# Fitting an antibody to a helical surface of VapC

The target, the bacterial ribonuclease VapC, poses a problem of mixed chemistry. Its helices and loops present hydrophobic side chains among charged groups and exposed backbone. Covering hydrophobic surface is generally favorable, but a polar group that loses its water needs a new partner.

Target sequence: MFIDASALVAILCAETGYVTLADHLRSSGRPITSAFAIFETVMALSRKNGLSVEDGETEVRRFLVSAGIAIVAIADDESQAALAAHARFGKGRGHPAQLNMGDCFAYACARTHDVPLLFVGDDFPRTDIRLATV

Starting antibody Fv: VH: QVQLVQSGAEVKKPGASVKVSCKAFGYVGLLALIHWVRQAPGQGLEWVGWINPYLGGTNYAQKFQGRVTMTRDTSISTAYMELSRLRSDDTAVYYCARTDTPWFGSIIWGQGTMVTVSS VL: DIQMTQSPSSVSASVGDRVTIACRASESILIDLNWYQQRPGKAPQLLIYAASRLASGVPSRFSGSGSGTDFTLTINSLQPEDFATYYCQQLYSSPLTFGGGTKLEIK

Co-folded model of the target and the binder:
Amino acid sequence: MFIDASALVAILCAETGYVTLADHLRSSGRPITSAFAIFETVMALSRKNGLSVEDGETEVRRFLVSAGIAIVAIADDESQAALAAHARFGKGRGHPAQLNMGDCFAYACARTHDVPLLFVGDDFPRTDIRLATV
Amino acid sequence: QVQLVQSGAEVKKPGASVKVSCKAFGYVGLLALIHWVRQAPGQGLEWVGWINPYLGGTNYAQKFQGRVTMTRDTSISTAYMELSRLRSDDTAVYYCARTDTPWFGSIIWGQGTMVTVSS
Amino acid sequence: DIQMTQSPSSVSASVGDRVTIACRASESILIDLNWYQQRPGKAPQLLIYAASRLASGVPSRFSGSGSGTDFTLTINSLQPEDFATYYCQQLYSSPLTFGGGTKLEIK
Repeated sequence: MFIDASALVAILCAETGYVTLADHLRSSGRPITSAFAIFETVMALSRKNGLSVEDGETEVRRFLVSAGIAIVAIADDESQAALAAHARFGKGRGHPAQLNMGDCFAYACARTHDVPLLFVGDDFPRTDIRLATV
Repeated sequence: QVQLVQSGAEVKKPGASVKVSCKAFGYVGLLALIHWVRQAPGQGLEWVGWINPYLGGTNYAQKFQGRVTMTRDTSISTAYMELSRLRSDDTAVYYCARTDTPWFGSIIWGQGTMVTVSS
Repeated sequence: DIQMTQSPSSVSASVGDRVTIACRASESILIDLNWYQQRPGKAPQLLIYAASRLASGVPSRFSGSGSGTDFTLTINSLQPEDFATYYCQQLYSSPLTFGGGTKLEIK
């Protein structure tokens, strides 16, 4: 199961539906995330809670350790998959999914690791990615 | 486990304010939440809101928005709930309760604080 | 606001009985539901979280089930200490509303 930044933020900030997200995450045998998802999550904590980047990174990494979430690399296979996702579903491409760059890399990591995606919002359901919460 | 100790009972007149404290002893994680829940005599439980005692983020039930303020003092590991413009139907026991984000398998409750609003 | 409806409001039972308490949400709350036990004059205590998971230290005679809108707390083989009031609470969206409670009494 790949854990998107949207799910990390919802769990850490106790947003709507976060108990179910946390339960899905807890039930995963091999939860993974990426360096880019960590970056996005820290930026969101800075905006929502006023955390410094340093404090936000500390809390996010503490959560990843406690939840047993592994960090996977973003390599050229992910860049190719992210570009393909952007061409089909990206913001400004005429598709209703409107994936931003972070979404495209979450999509790519889930595809290259052949795992479902845990997320919040309406964008990923409008794509062909396998969903953990559906 | 966190132990939560609340301030003592209060008697207030209508229109006054009350501030209830909830002191945590032991470890409290950076993303833990302190909830406030009240119970009028002989009645059920009513959620008032939560505060993150380290980060200061809050969430209030709409019914209390504009009358409730939740704060904390991290130097003494204490969360506060202040309720203003008190009415007789605010008479209740006020509980604080700690949950661990993201894991909810353990909740620690304070002993409760009786707040009586009478003319 | 999401309304939480508990039934029955009270139930009389004997030690050793099996009791089932229902909780219904006015809209889907997925599995974001807790069950609590409250003894007279005491603070509530967590029994079940995420609809079906036992809280630490809770006896296995307690179980929870359901998802979406319909949830059930079951107590198998009632013990004397189980006579209390039981509440459900949704944690899906603010305000995090409770059910009205179910008082479990000795027959």

All structures and effects on binding here are a prediction model's presumably reasonable guesses, and none is measured. Numbering is sequential along each chain. Binder residues are marked VH or VL, and unmarked residues belong to the target. Each step alters the parent, the best design so far.

## The light chain and the polar helix face

Step 1 is VL I31Q+D32I. VL Ile31 touches Thr20 and Asp23, while VL Asp32 hydrogen-bonds to Thr20 and the backbone of Val19 and Thr20. Computed binding goes down sharply, and no reliable pose emerges. Isoleucine cannot make the aspartate's bonds, a plausible cause, though either swap may contribute.

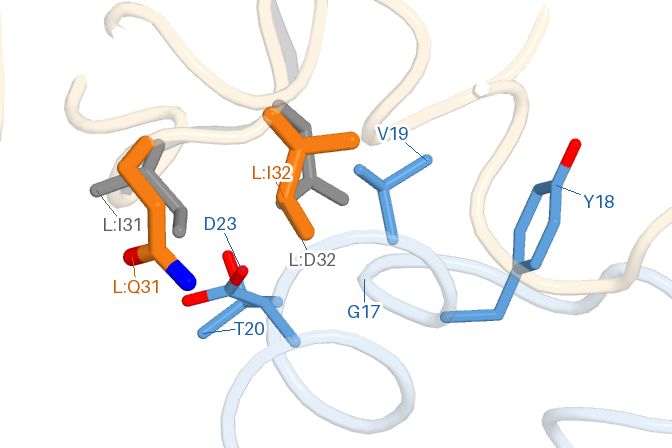
VL I31Q+D32I on the parent's pose near Val19, Thr20 and Asp23, with old side chains gray, new ones orange and target residues blue. Throughout, dashed lines are the polar contacts of just the one model drawn; the discussion ignores those that don't recur across predictions.

Step 2 is VL R53I+Y92L. VL Arg53 forms a salt bridge with Asp23 and a hydrogen bond with Ser27, and VL Tyr92 lies against Thr16 and Gly17. Predicted affinity falls steeply. The binder's placement is uncertain, but losing both a charge pair and a broad ring could explain the fall.

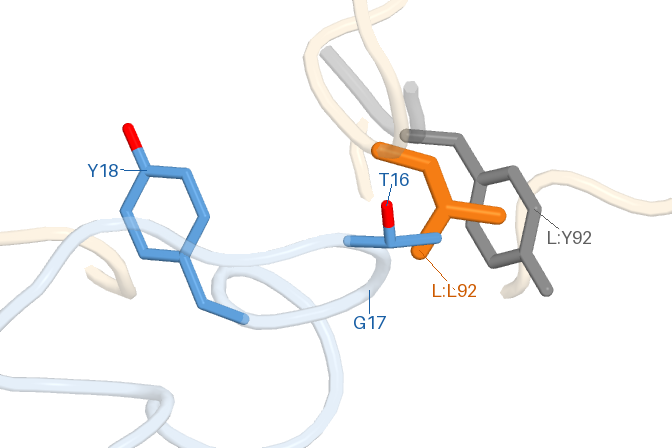
VL Y92L on the parent's pose, beside Thr16 and Gly17.

Step 3 combines VH L30P+L31M with VL Y49R+R53I. Both VH leucines touch Glu59, and VH Leu31 also meets Leu12. VL Tyr49 bonds to Arg26, and VL Arg53 pairs with Asp23. The variant is predicted to bind much more weakly. In a different pose, VH Pro30 meets Tyr18 and Ala22, and VH Met31 meets Ile11, Leu12 and Phe63. Neither new VL residue holds a contact, so the packing apparently fails to repay the lost polar bonds.

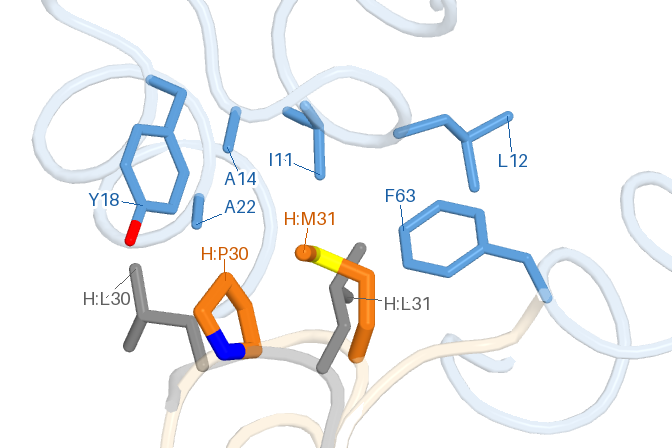
VH L30P+L31M near Leu12, Tyr18 and Phe63, with the parent laid onto the new pose.

## CDR-H3 and the flanking loops

Step 4, VH W103D+F104L, replaces a tryptophan resting on Ala67 and a phenylalanine resting on Tyr18 and Val19. Computed binding goes up, and this becomes the parent. VH Leu104 keeps both contacts, VH Asp103 just grazes Arg26, and VL Arg53 no longer brings its positive charge close to Arg26. Reduced repulsion or reduced bulk may be responsible.

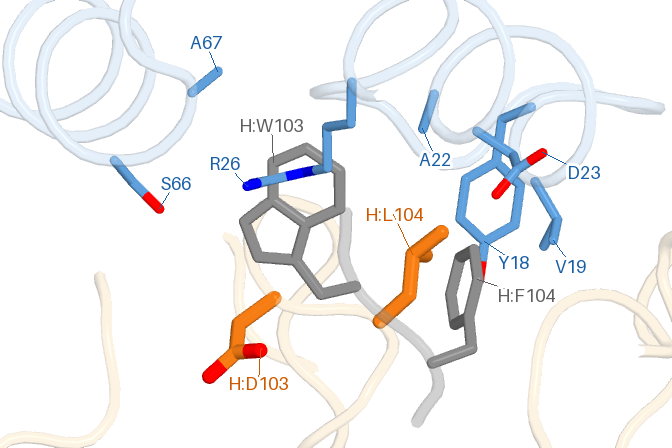
VH W103D+F104L among Tyr18, Val19, Arg26 and Ala67.

Step 5 is VH L31P + VL Y92W. VH Leu31 now touches Leu12, Leu45, Asn49, Leu51 and Glu59, while VL Tyr92 covers Thr16 and Gly17. Predicted affinity falls a long way, with no dependable pose. Proline may distort its loop, or tryptophan may fit poorly.

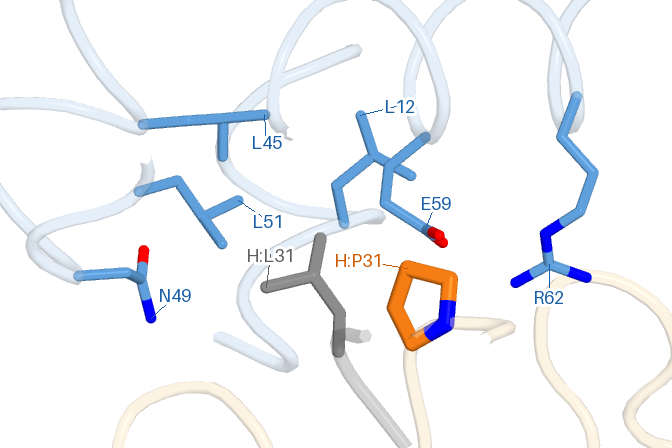
VH L31P on the parent's pose, near Leu12, Leu45 and Leu51.

Step 6, VH L55T + VL L30Q, changes leucines that touch Asn49 and Leu51 (from VH) and Thr20 (from VL). Computed binding goes far down. VL Gln30 gains a hydrogen bond to Thr20, but VH Thr55 loses Leu51, and VL Asp32 loses its bond to the Val19 backbone. Those losses seem to outweigh the gain.

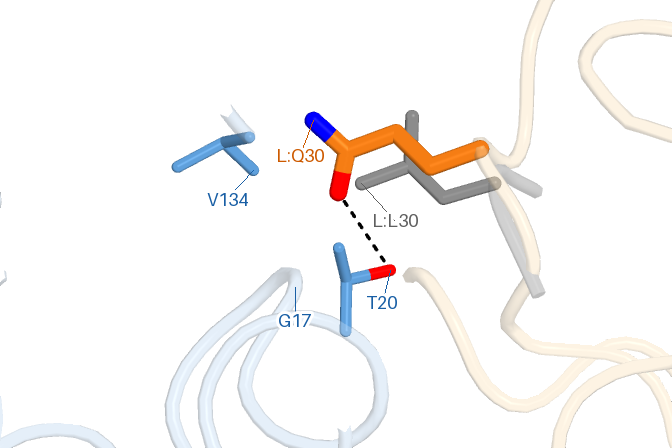
VL L30Q beside Gly17 and Thr20.

Step 7 is VH L30E+L31F+N52L+G57R. VH Leu30 contacts Asp55 and Glu59, VH Leu31 sits among Leu12, Leu45 and Leu51, and the other two have no lasting contact. Predicted affinity rises, and all four swaps carry forward. The pose shifts, putting VH Phe31 against Leu12, Arg62, Phe63 and Ser66, with VH Glu30 just reaching Arg62. VH Leu52 covers Cys13 and Ala14, VH Arg57 bonds to Asn49 and the Cys13 backbone, and VH Tyr54 bonds to the Leu12 backbone. Broader engagement by CDR-H2 probably helps, but no single swap can be credited.

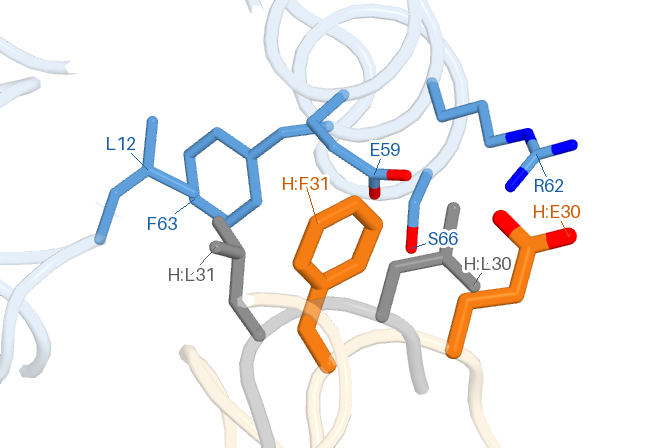
VH L30E+L31F near Leu12, Arg62 and Phe63, with the parent laid onto the new pose.

Step 8 is VH D103T + VL D32I. VH Asp103 rests against Arg26, and VL Asp32 bonds to the side chain and backbone of Thr20. Much weaker binding is predicted, without a trustworthy pose. The swap shared with step 1 casts suspicion on losing VL Asp32.

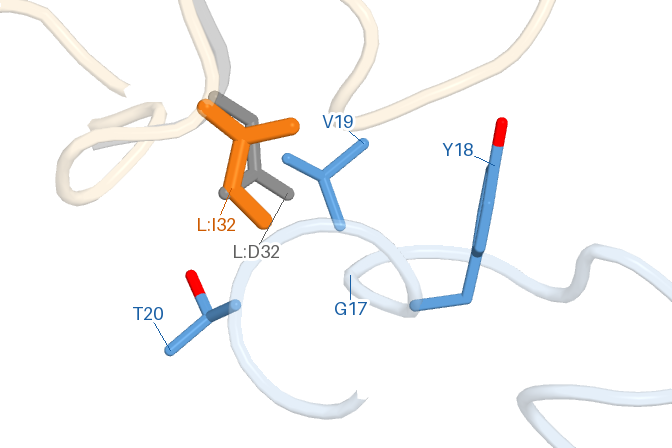
VL D32I on the parent's pose, next to Val19 and Thr20.

## The hydrophobic patch around Leu12 and Phe63

Step 9 is VH P102I alone, where proline touches Ala22, Leu25, Phe63 and Ala67. The variant is predicted to bind more tightly and becomes the parent. VH Ile102 settles on Phe63, and nearby contacts rearrange. The gain belongs to this swap, perhaps through a better fit on the ring or a less constrained backbone.

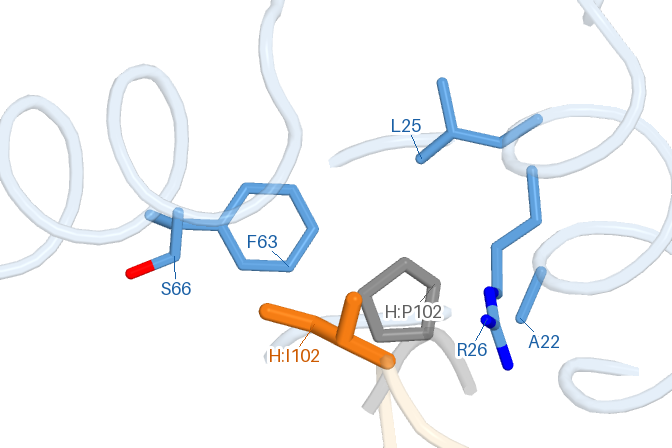
VH P102I near Ala22, Leu25 and Phe63.

Step 10 is VH L104V + VL A50V. VH Leu104 spans Val19, Ala22 and Asp23, and VL Ala50 touches Asp23. Computed binding holds about level, so the parent stays. VH Val104 keeps only Val19, while VL Val50 still meets Asp23. Both positions may tolerate a modest change of size, or the effects may cancel.

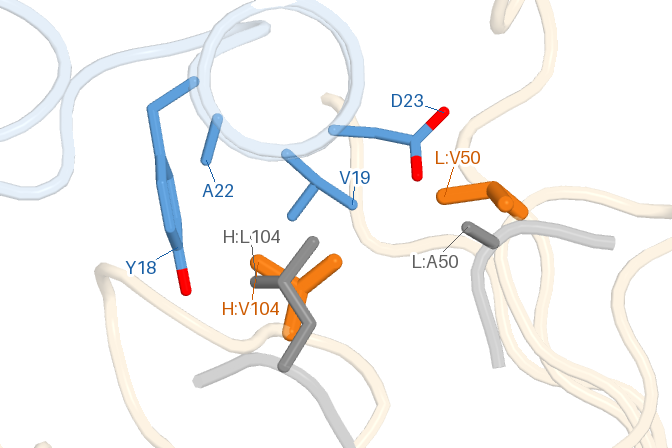
VH L104V + VL A50V beside Val19, Ala22 and Asp23.

Step 11, VH L55D + VL Y92D, replaces a leucine on Cys13, Asn49 and Leu51 and the tyrosine on Thr16 and Gly17. Predicted affinity falls sharply. VH Asp55 bonds to Asn49 but leaves its other neighbors, and VL Asp92 keeps only a backbone bond to Gly17. VH Tyr54 also loses its bond to Leu12. Carboxylates are costly to dehydrate and probably substitute poorly for this packing.

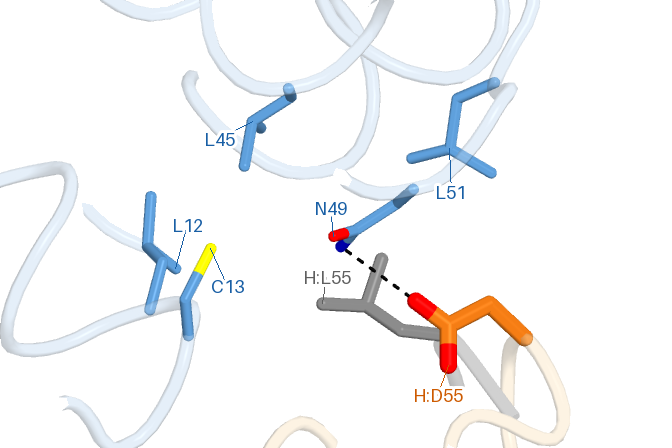
VH L55D near Cys13, Asn49 and Leu51.

Step 12 is VH P53L+T101L. The proline has no stable contact, and the threonine touches Tyr18. Computed binding goes up, and both swaps are kept. VH Leu101 reaches Ile11, Leu12 and Ala14 as well as Tyr18, while VH Leu53 finds no steady partner. Added hydrophobic burial is the likely reason, although VH Leu53 could act indirectly.

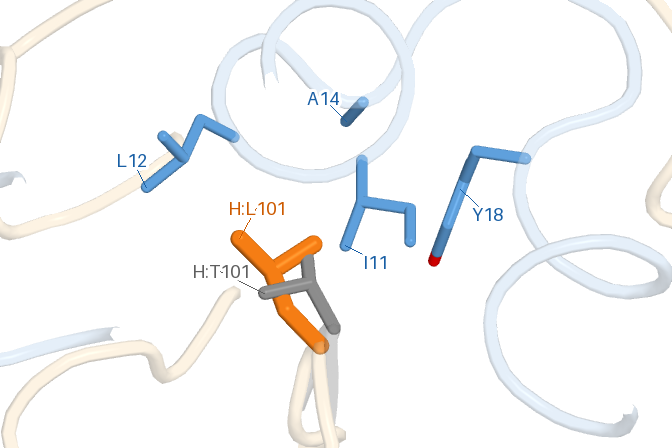
VH T101L among Ile11, Leu12, Ala14 and Tyr18.

## Where the patch meets its polar rim

Step 13 joins VH L33M+L55N with VL D32L+S93Q. VH Leu55 contacts Asn49 and Leu51, and VL Asp32 bonds to Thr20. VH Leu33 only brushes Ala14 and Tyr18, as VL Ser93 does Thr16. The variant is predicted to bind far more weakly. VL Leu32 still touches Val19 and Thr20 but makes no hydrogen bonds, VL Ile31 loses its backbone bond to Thr20, and VH Asn55 hardly reaches the target. These losses probably dominate, since the other two swaps leave their own contacts unchanged.

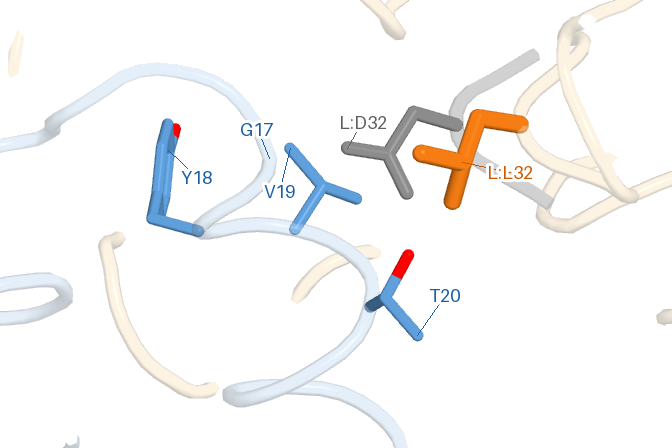
VL D32L beside Val19 and Thr20.

Step 14 is VH D103N, at an aspartate that now only skims Arg26. Predicted affinity is essentially unchanged, and the parent stays. VH Asn103 hydrogen-bonds to Arg26, suggesting that a negative charge is dispensable here.

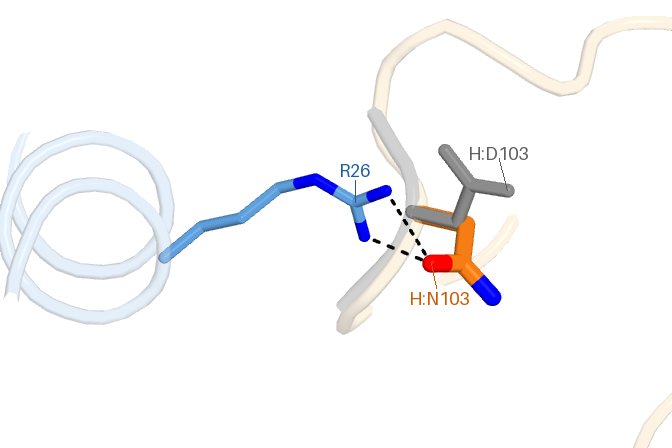
VH D103N next to Arg26.

Step 15, VH L101V, shortens the leucine on Ile11, Leu12, Ala14 and Tyr18. Computed binding hardly moves, and leucine is retained. Valine keeps Ile11 and Tyr18, while VH Ile102 trades Ser66 and Ala67 for Ala22 and Leu25. A smaller hydrophobic residue seems sufficient.

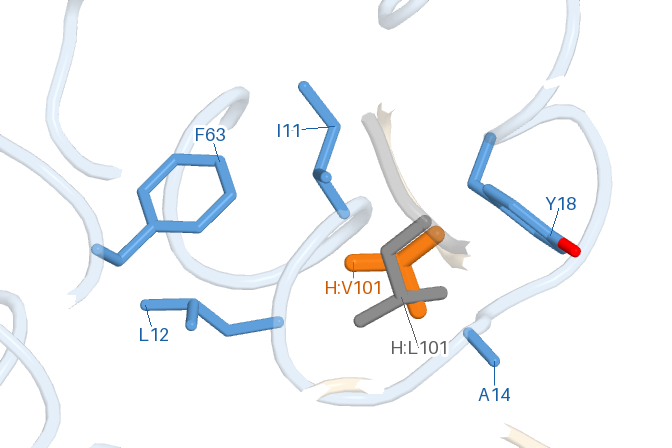
VH L101V near Ile11, Leu12 and Tyr18.

Step 16 combines VH R57V+I102Q+L104W with VL D32M. VH Arg57 bonds to Cys13 and Asn49, VH Ile102 covers Phe63, Ser66 and Ala67, VH Leu104 meets Val19, Ala22 and Asp23, and VL Asp32 bonds to Thr20. Predicted affinity falls heavily, and no pose is convincing. Lost bonds to Thr20, a polar amide facing Phe63 and crowding by tryptophan are all possible causes.

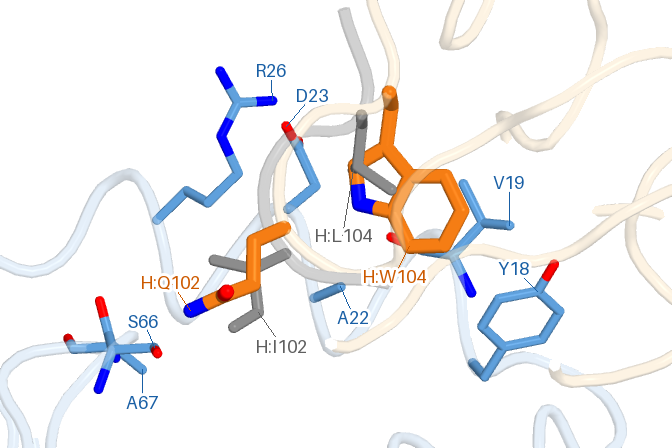
VH I102Q+L104W on the parent's pose, near Val19, Ala22 and Ala67.

Step 17 is VH R57A + VL S94V. The arginine bonds to Asn49 and the Cys13 backbone, while the serine has no regular partner. Computed binding stays about the same, and neither swap is kept. VH Ala57 scarcely reaches Asn49, VL Val94 remains unengaged, and VH Glu30 gains a bond to Ser66. The arginine's bonds may be worth little, or the new bond may compensate.

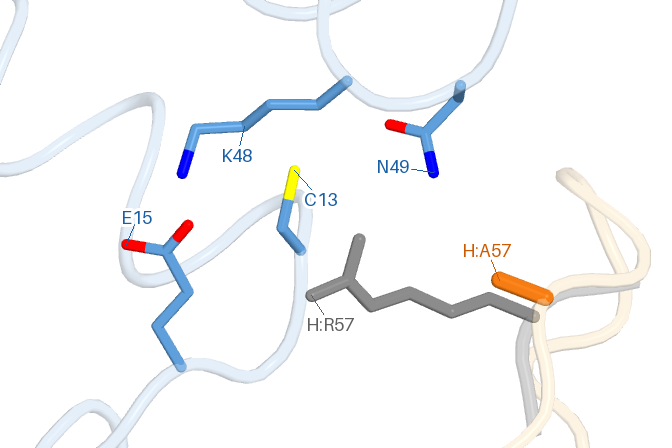
VH R57A near Cys13 and Asn49.

## What the site asks of a binder

The best design comes from step 12 and is predicted to bind far more tightly than the start. It carries VH L30E+L31F+N52L+P53L+G57R+T101L+P102I+W103D+F104L, with VL unchanged.

Final design: VH: QVQLVQSGAEVKKPGASVKVSCKAFGYVGEFALIHWVRQAPGQGLEWVGWILLYLGRTNYAQKFQGRVTMTRDTSISTAYMELSRLRSDDTAVYYCARTDLIDLGSIIWGQGTMVTVSS VL: DIQMTQSPSSVSASVGDRVTIACRASESILIDLNWYQQRPGKAPQLLIYAASRLASGVPSRFSGSGSGTDFTLTINSLQPEDFATYYCQQLYSSPLTFGGGTKLEIK

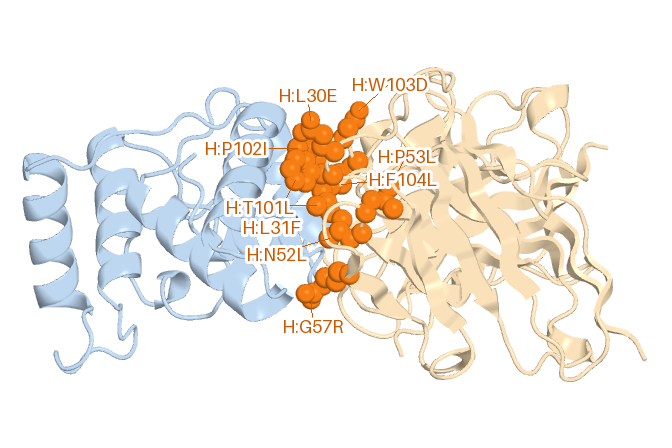
The final complex, with the target pale blue, the binder pale orange and side chains that differ from the start as orange spheres.

The predictions favor hydrophobic cover of Ile11, Leu12, Tyr18, Val19 and Phe63, supplied by VH Phe31 and aliphatic residues at VH 101, 102 and 104. Isoleucine at VH 102 is the only gain isolated to one swap, and valine appears acceptable at VH 101 and 104. Alongside them, VH Tyr54 bonds to the Leu12 backbone and VH Glu30 pairs with Arg62. Charge seems optional at VH 57 and 103.

They also favor keeping VL Asp32 bonded to Thr20, VL Arg53 paired with Asp23, VL Tyr92 over Thr16 and Gly17, and VH Leu55 against Leu51. The changes to avoid are nonpolar residues at VL 32 or 53, small polar ones at VH 55, and replacement of VL Tyr92. Each is tried only alongside other swaps, but every such variant shows a large loss of computed binding.